Engineer: The target is LexA from Actinomycetes, the repressor of the bacterial SOS response: MAPSPPAERQQPFLTAEENFEEALTLPASLVGHGDFFTLRVRGDSMIEAAICDGDIVVVRRQPTADNGAIVAAMLDGEATVKVLQVTDGHVRLLPRNPHYPPVDADDATILGLVVSILRRLR

The starting binder is a nanobody: QVQLVESGGGLVQAGDSLTLSCAASGRTFSIKAMGWFRQHPGKEREFVASIVLSNGITYYADSVKGRFTISRDDVKNMVYLQMNSLKPEDTAVYYCAASLKTYGVDKPETYAYWGQGTQVTVSS

The predicted pose of the binder on its target:
Amino acid sequence: MAPSPPAERQQPFLTAEENFEEALTLPASLVGHGDFFTLRVRGDSMIEAAICDGDIVVVRRQPTADNGAIVAAMLDGEATVKVLQVTDGHVRLLPRNPHYPPVDADDATILGLVVSILRRLR
Amino acid sequence: QVQLVESGGGLVQAGDSLTLSCAASGRTFSIKAMGWFRQHPGKEREFVASIVLSNGITYYADSVKGRFTISRDDVKNMVYLQMNSLKPEDTAVYYCAASLKTYGVDKPETYAYWGQGTQVTVSS
Repeated sequence: MAPSPPAERQQPFLTAEENFEEALTLPASLVGHGDFFTLRVRGDSMIEAAICDGDIVVVRRQPTADNGAIVAAMLDGEATVKVLQVTDGHVRLLPRNPHYPPVDADDATILGLVVSILRRLR
Repeated sequence: QVQLVESGGGLVQAGDSLTLSCAASGRTFSIKAMGWFRQHPGKEREFVASIVLSNGITYYADSVKGRFTISRDDVKNMVYLQMNSLKPEDTAVYYCAASLKTYGVDKPETYAYWGQGTQVTVSS
């Protein structure tokens, strides 16, 4: 298995110069209610949670989540998808791939809760 | 080590707009997030809006979404709350707060430093 960077990075869905990506309309019965955005997954740090390179995650905007939730977070200017752990006021971001270490993330900004995964099959 | 001073409160009519300002001084390089909270008489402080300073990400209470906007001026060490379409239920003492953390910025216990508060009164 080729190692990836310690923290998996995500790009925003839709950038001004890069590509027009089709807007996605998702029913509330699938994603629930709230304010949502999407990110494309790059890398394999969440492979054991069945989140694969190229997947699109649907994120509900919120500043906190329960321990063990899969979140999108901004760390060091980049988005990443990881499992949230808050213990005694300390924040860590946990991968779901044994080749990657947990990341101390007291400076991370929680972008929101990952509520759905979209994968195009070919 | 961080002092926060709010200004811009006052008496306005329903439907009016008002801008609150918060000036930060002291060891401001340690501040990671800024927030606005409000306290209605006899109630606990409630979250209004927050901004993470490193990336500009903002959060709002549901009751103010679409009407209030938090913003900042890093050169002046100022944070603002633009309040549009004010309602009588917006009447409260508004507090500026500063956090050394970026997690839990919708919760008052996250914030280490607080201003003195500024009264906003919205008459019907």

Where does it sit?

Analyst: On a patch of strands and loops. Numbering each chain sequentially, the binder's K32 in CDR1 forms a salt bridge with target D107. In CDR2, N55 hydrogen-bonds to target T109, I57 rests on M74 and T109, and Y59 lies along Q62 and P63. In CDR3, T102 hydrogen-bonds to the target backbone at 106–108, Y103 sits among target T64, L84, V86, V91 and I110, and the binder's D106 touches P63. All structures and binding effects here come from a model, with no experiment behind them.

Engineer: The first trial is T58N/Y59W. Would that bind more weakly than the start, or more strongly?

Analyst: Much more strongly, by prediction, so it becomes the baseline. Y59 touched target Q62, P63 and T109 and hydrogen-bonded to the I110 backbone. W59 gives up that bond but spreads across R61, Q62, P63, I110 and L111. N58 gains a backbone hydrogen bond to target R61, where T58 had no lasting contact. The broader ring plausibly buries more surface, though the mutations share the credit.

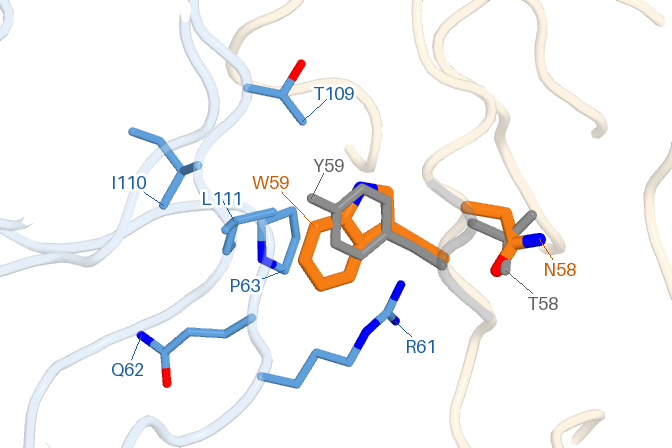
Y59W and T58N near target R61, Q62, P63 and L111, with old side chains gray, new ones orange and target residues blue. The close-ups each come from a single predicted structure, whose polar contacts are dashed; the text follows the consensus of the predictions, so the two can differ.

Engineer: If we make W59E/T102L/Y103T/D106F, do we lose affinity?

Analyst: Yes, predicted affinity falls sharply, and there is no reliable pose to inspect. Glutamate replaces the ring lying over target P63 and L111, and threonine is probably too short to fill Y103's hydrophobic pocket. Either could be costly, but the four mutations can't be separated.

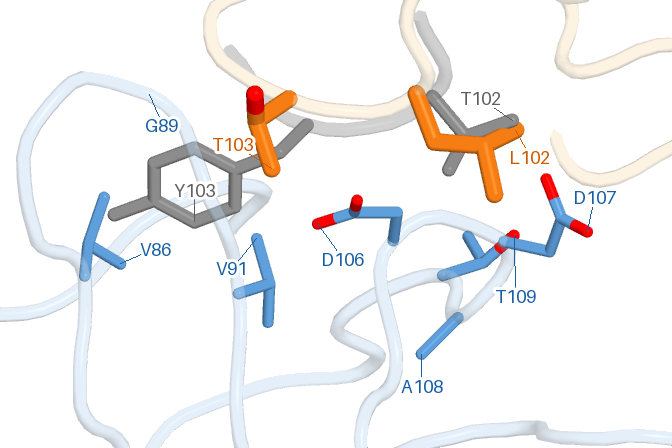
Y103T and T102L laid onto the earlier pose, near target V86, V91, D107 and A108.

Engineer: How does K32F/N55V/N58Y/Y103Q compare with the baseline?

Analyst: It is expected to underperform badly, with no trustworthy placement. F32 cannot form the salt bridge to target D107, V55 lacks the amide for bonding to T109, and Q103 offers a polar side chain to a largely greasy pocket. The effect on position 58's backbone bond is unclear.

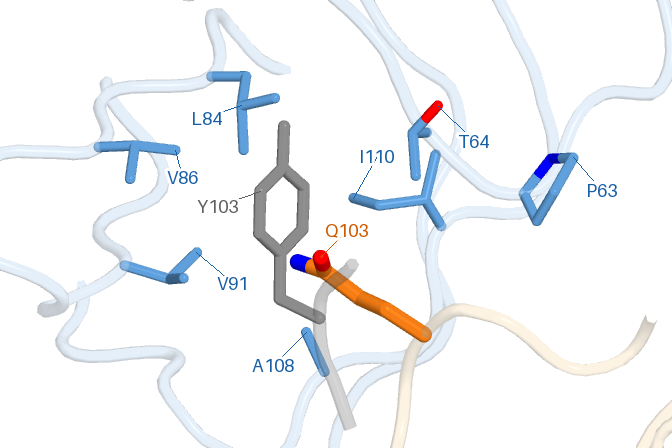
Y103Q beside target T64, L84, V86, V91 and I110.

Engineer: Should I worry about D106Q in the binder?

Analyst: No, it is predicted to enhance binding, and it joins the baseline. Like the aspartate, Q106 packs against target P63, but it adds a hydrogen bond to T64. The longer, neutral amide can donate as well as accept hydrogen bonds, which probably suits this polar spot.

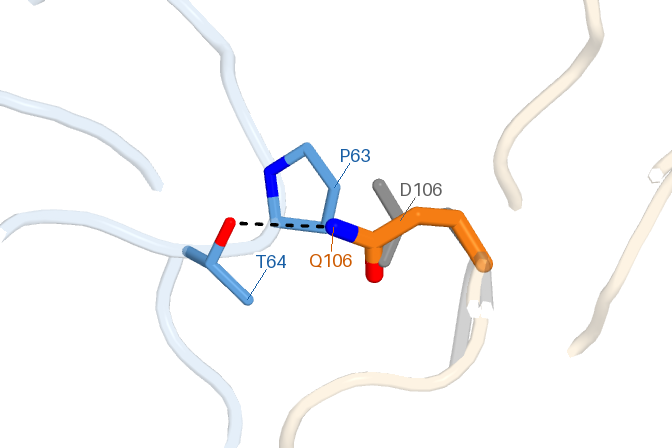
The binder's D106Q beside target P63 and T64.

Engineer: Is binding worse or better with K32G/I57K?

Analyst: Far worse in the model, which finds no dependable pose. Glycine removes the salt bridge to target D107. Lysine brings a charge to where I57 lay against M74, T109 and L111, a mostly nonpolar surface that would likely compensate it poorly.

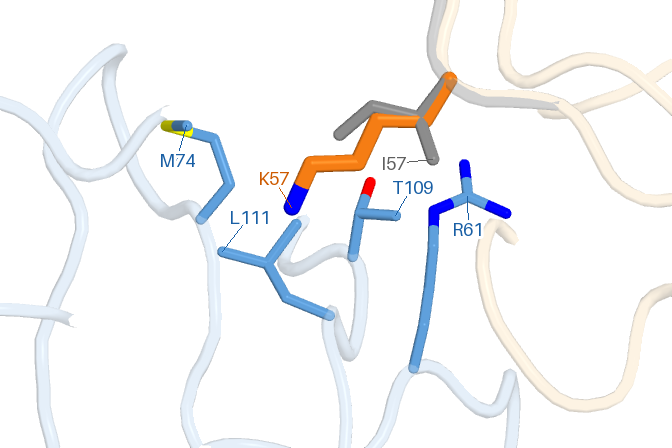
I57K laid onto the earlier pose, near target R61, M74, T109 and L111.

Engineer: Is V52I/N55T/Y103H/G104F likely to gain or lose affinity?

Analyst: It is predicted to lose a great deal. I52 now packs against target T109, and F104 covers T64, V86 and I110, where glycine only grazed the surface. But H103 leaves most of the tyrosine's pocket, trading a hydrogen bond to the target's A65 backbone for one to its D106 backbone and keeping only V91 of the old packing. T55 loses the bond to T109, and binder I57 slips off L111. The new packing apparently cannot repay those losses.

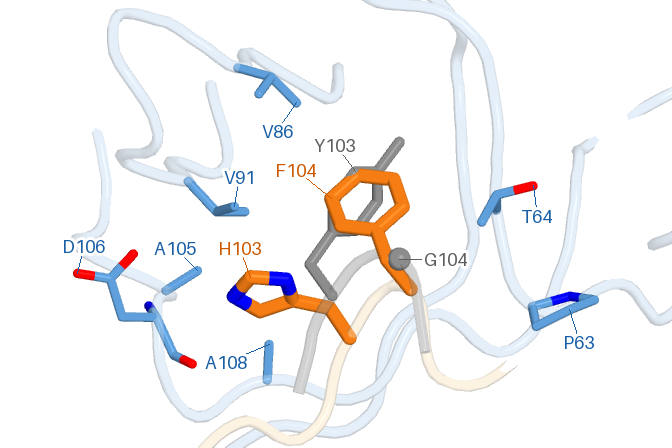
Y103H and G104F near target T64, V86, V91 and D106.

Engineer: Would F29S bind more weakly than the baseline, or more strongly?

Analyst: Probably neither; the predictions are roughly equal. Neither side chain at this CDR1 position makes steady contact with the target, which likely explains the indifference. The baseline keeps F29.

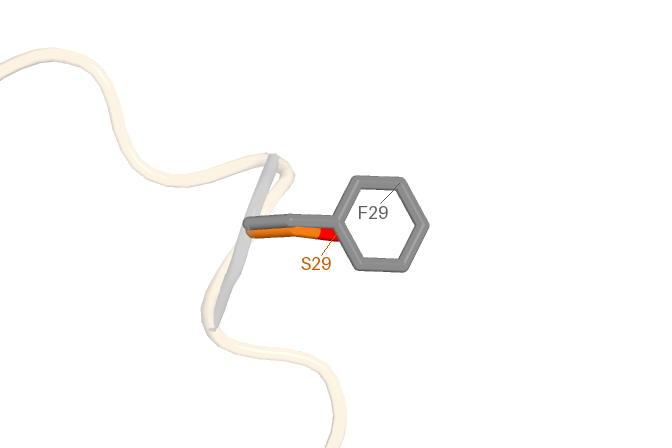
F29S, with no target residue close enough to be drawn.

Engineer: Does I57G cost us affinity?

Analyst: Yes, a large amount by prediction, and the pose becomes uncertain. This lone mutation removes the side chain covering target M74, T109 and L111. The likely cost is lost hydrophobic burial, perhaps along with a floppier CDR2.

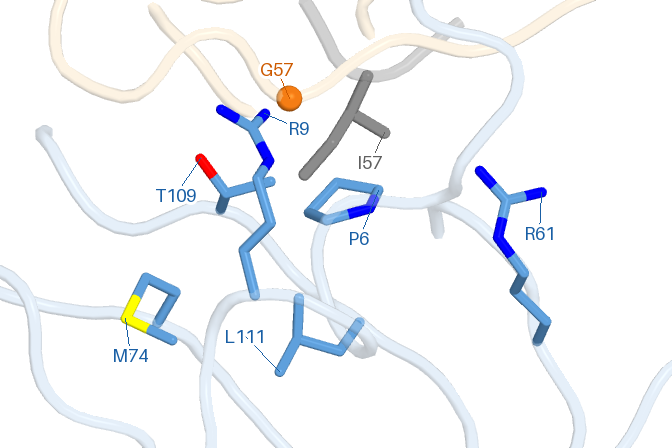
I57G near target R61, M74, T109 and L111.

Engineer: How does N58D/W59K measure up?

Analyst: Its computed binding falls far below the baseline's, and no convincing pose emerges. A thin, charged lysine probably cannot replace the flat ring across target R61, Q62, P63 and L111, and R61 may repel it. Position 58 bonded through backbone, so the aspartate's role is hard to judge.

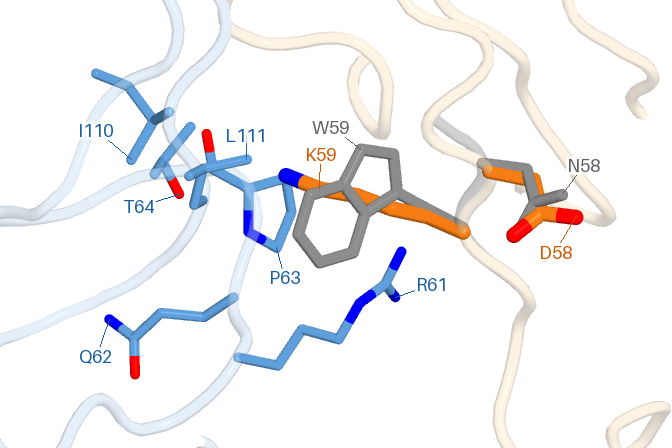
W59K and N58D laid onto the earlier pose, near target R61, Q62, P63 and L111.

Engineer: Should I worry about K32L/I57V/T102L/K107L?

Analyst: No, binding is predicted to improve, and all four mutations enter the baseline. L32 gives up the salt bridge to target D107, while L102 packs against that residue in place of threonine's hydrogen bonds to the target's D106 and A108 backbone. V57 keeps T109 and L111 but loses M74. The binder's position 107 has no steady contact before or after. The pose also shifts, and the contacts don't clearly explain the gain. Still, the salt bridge looks dispensable, and T102L need not have caused the earlier loss.

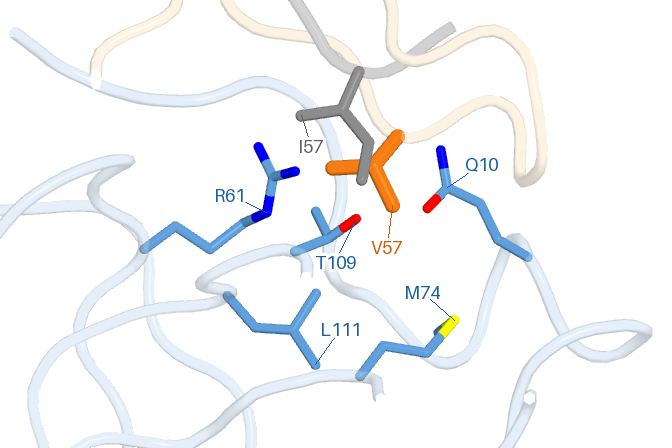
I57V near target R61, M74, T109 and L111.

Engineer: Is binding worse or better with N55S/Y103V?

Analyst: Much worse, the model says, with no settled pose. Serine may be too short to keep the hydrogen bond to target T109. Valine is hydrophobic, but probably cannot span the pocket lined by L84, V86, V91 and I110, and its side chain cannot bond to A65.

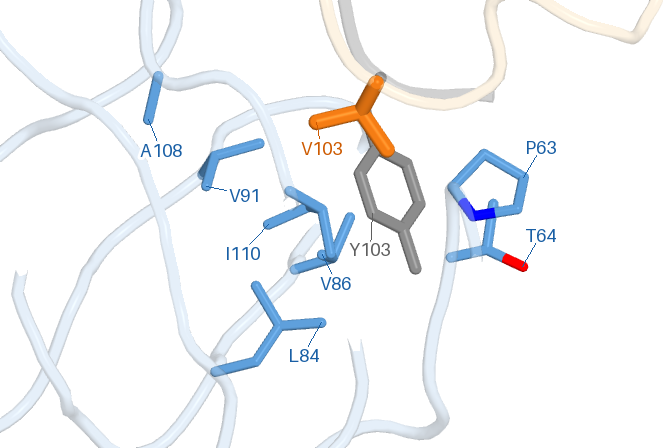
Y103V beside target T64, L84, V86, V91 and I110.

Engineer: Is N58T/W59Y/Y103F/Q106D likely to gain or lose affinity?

Analyst: A heavy loss is predicted, and the placement is unreliable. Three mutations restore starting residues, undoing changes that brought contacts with target R61, L111 and T64. F103 keeps the ring but lacks the hydroxyl that presumably bonds to the A65 backbone. Given those reversions, the hydroxyl's own worth stays unknown.

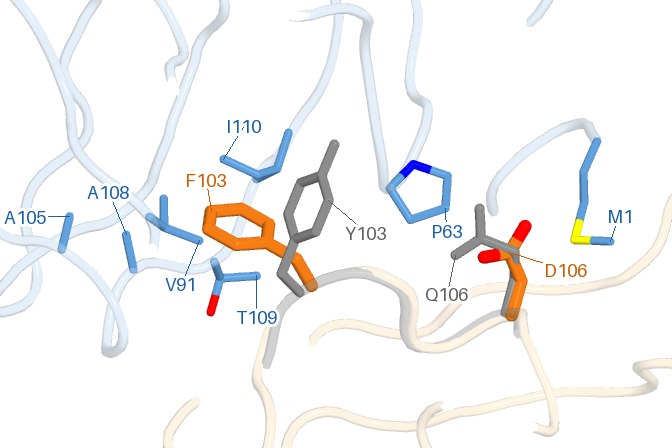
Y103F and Q106D laid onto the earlier pose, near target P63, V91, A108 and I110.

Engineer: Would N55H/Y103G bind more weakly than the baseline, or more strongly?

Analyst: Far more weakly, in all likelihood; the model cannot place it with confidence. Glycine leaves nothing to fill the pocket around target L84, V86 and V91, and histidine may not reproduce the asparagine's bond to T109. The empty pocket is my main suspect, though it isn't isolated.

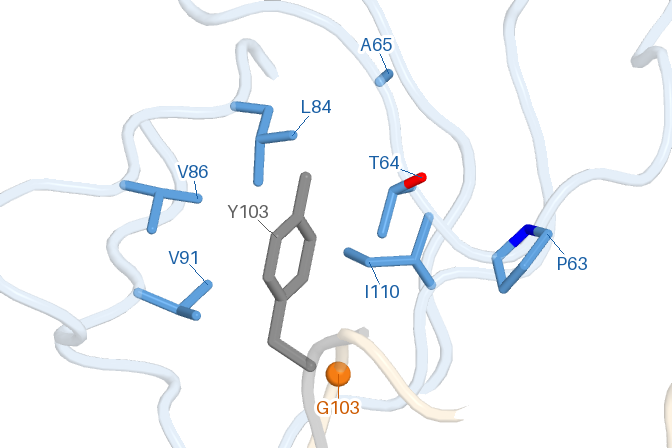
Y103G laid onto the earlier pose, near target A65, L84, V86, V91 and I110.

Engineer: If we make V57I, do we lose affinity?

Analyst: No, predicted affinity holds about level, and the baseline keeps V57. With a shift in pose, isoleucine touches target M74 and T109, where valine touched T109 and L111. Either branched hydrophobic residue seems to serve, so I57V alone probably doesn't account for the earlier gain.

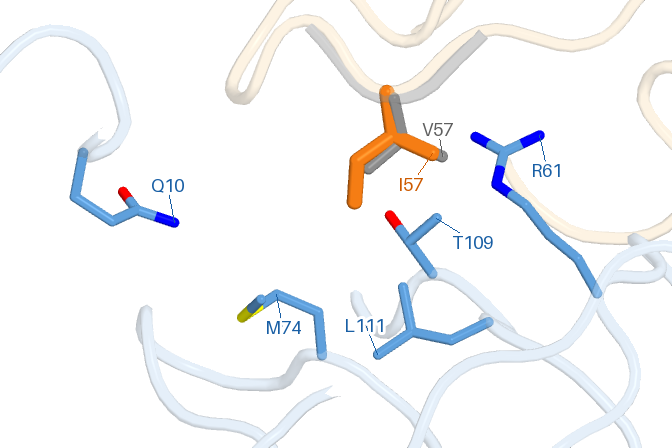
V57I near target M74, T109 and L111.

Engineer: How does G56S/V57I/W59Y/Q106D compare?

Analyst: It is expected to fall well short, with no credible pose. V57I was neutral alone, which points toward the others. Y59 offers less ring surface to target R61 and L111, and the binder's D106 previously lacked the bond to T64. G56 only brushed target F13, but serine might strain the loop there.

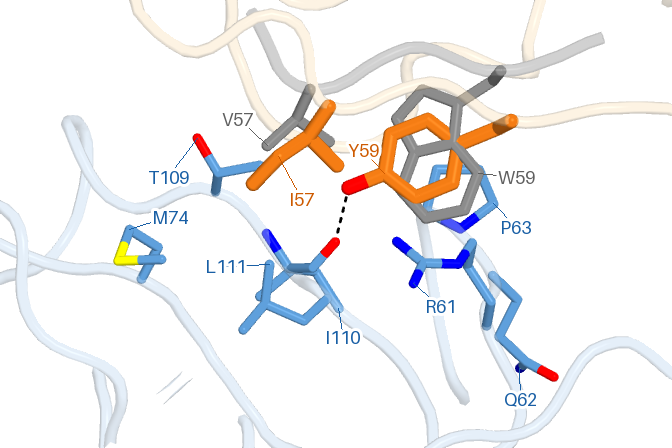
W59Y and V57I near target R61, P63, M74, T109 and L111.

Engineer: Which design comes out best overall?

Analyst: The one carrying K32L/I57V/T58N/Y59W/T102L/D106Q/K107L: QVQLVESGGGLVQAGDSLTLSCAASGRTFSILAMGWFRQHPGKEREFVASIVLSNGVNWYADSVKGRFTISRDDVKNMVYLQMNSLKPEDTAVYYCAASLKLYGVQLPETYAYWGQGTQVTVSS

It is predicted to bind far better than the start. Its modelled interface is confident, and includes a salt bridge from the binder's framework K65 to target D35.

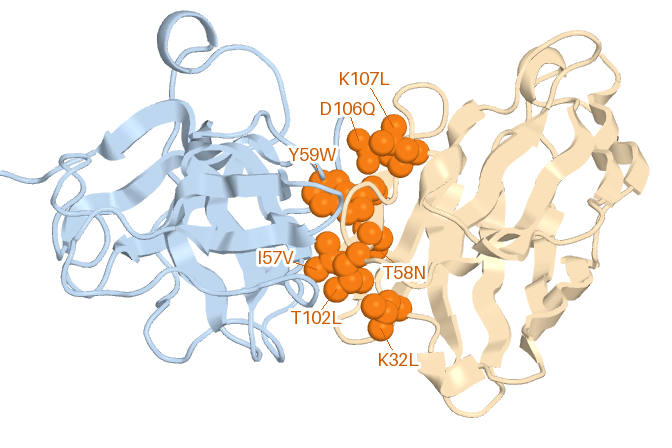
The whole final complex, with the target pale blue, the binder pale orange and side chains that differ from the start as orange spheres.

Engineer: So what does this target want from a binder?

Analyst: The predictions favor two aromatic anchors: tryptophan at 59 across target R61, Q62, P63 and L111, and tyrosine at 103, filling the L84, V86, V91 and I110 pocket while bonding to A65. Position 57 needs a branched hydrophobic side chain, valine or isoleucine, against target T109 and its neighbors. Around these, they favor glutamine at 106 for target T64, asparagine at 55 for T109, and asparagine at 58 beside R61. Leucine is accommodated at 32, 102 and 107, and position 29 tolerates serine.

They argue against glycine at 57, charges at 57 or 59, and replacing Y103 or N55. The evidence is most direct for avoiding glycine at 57 and choosing glutamine at 106; the other interface preferences are largely inferred from mutations made together.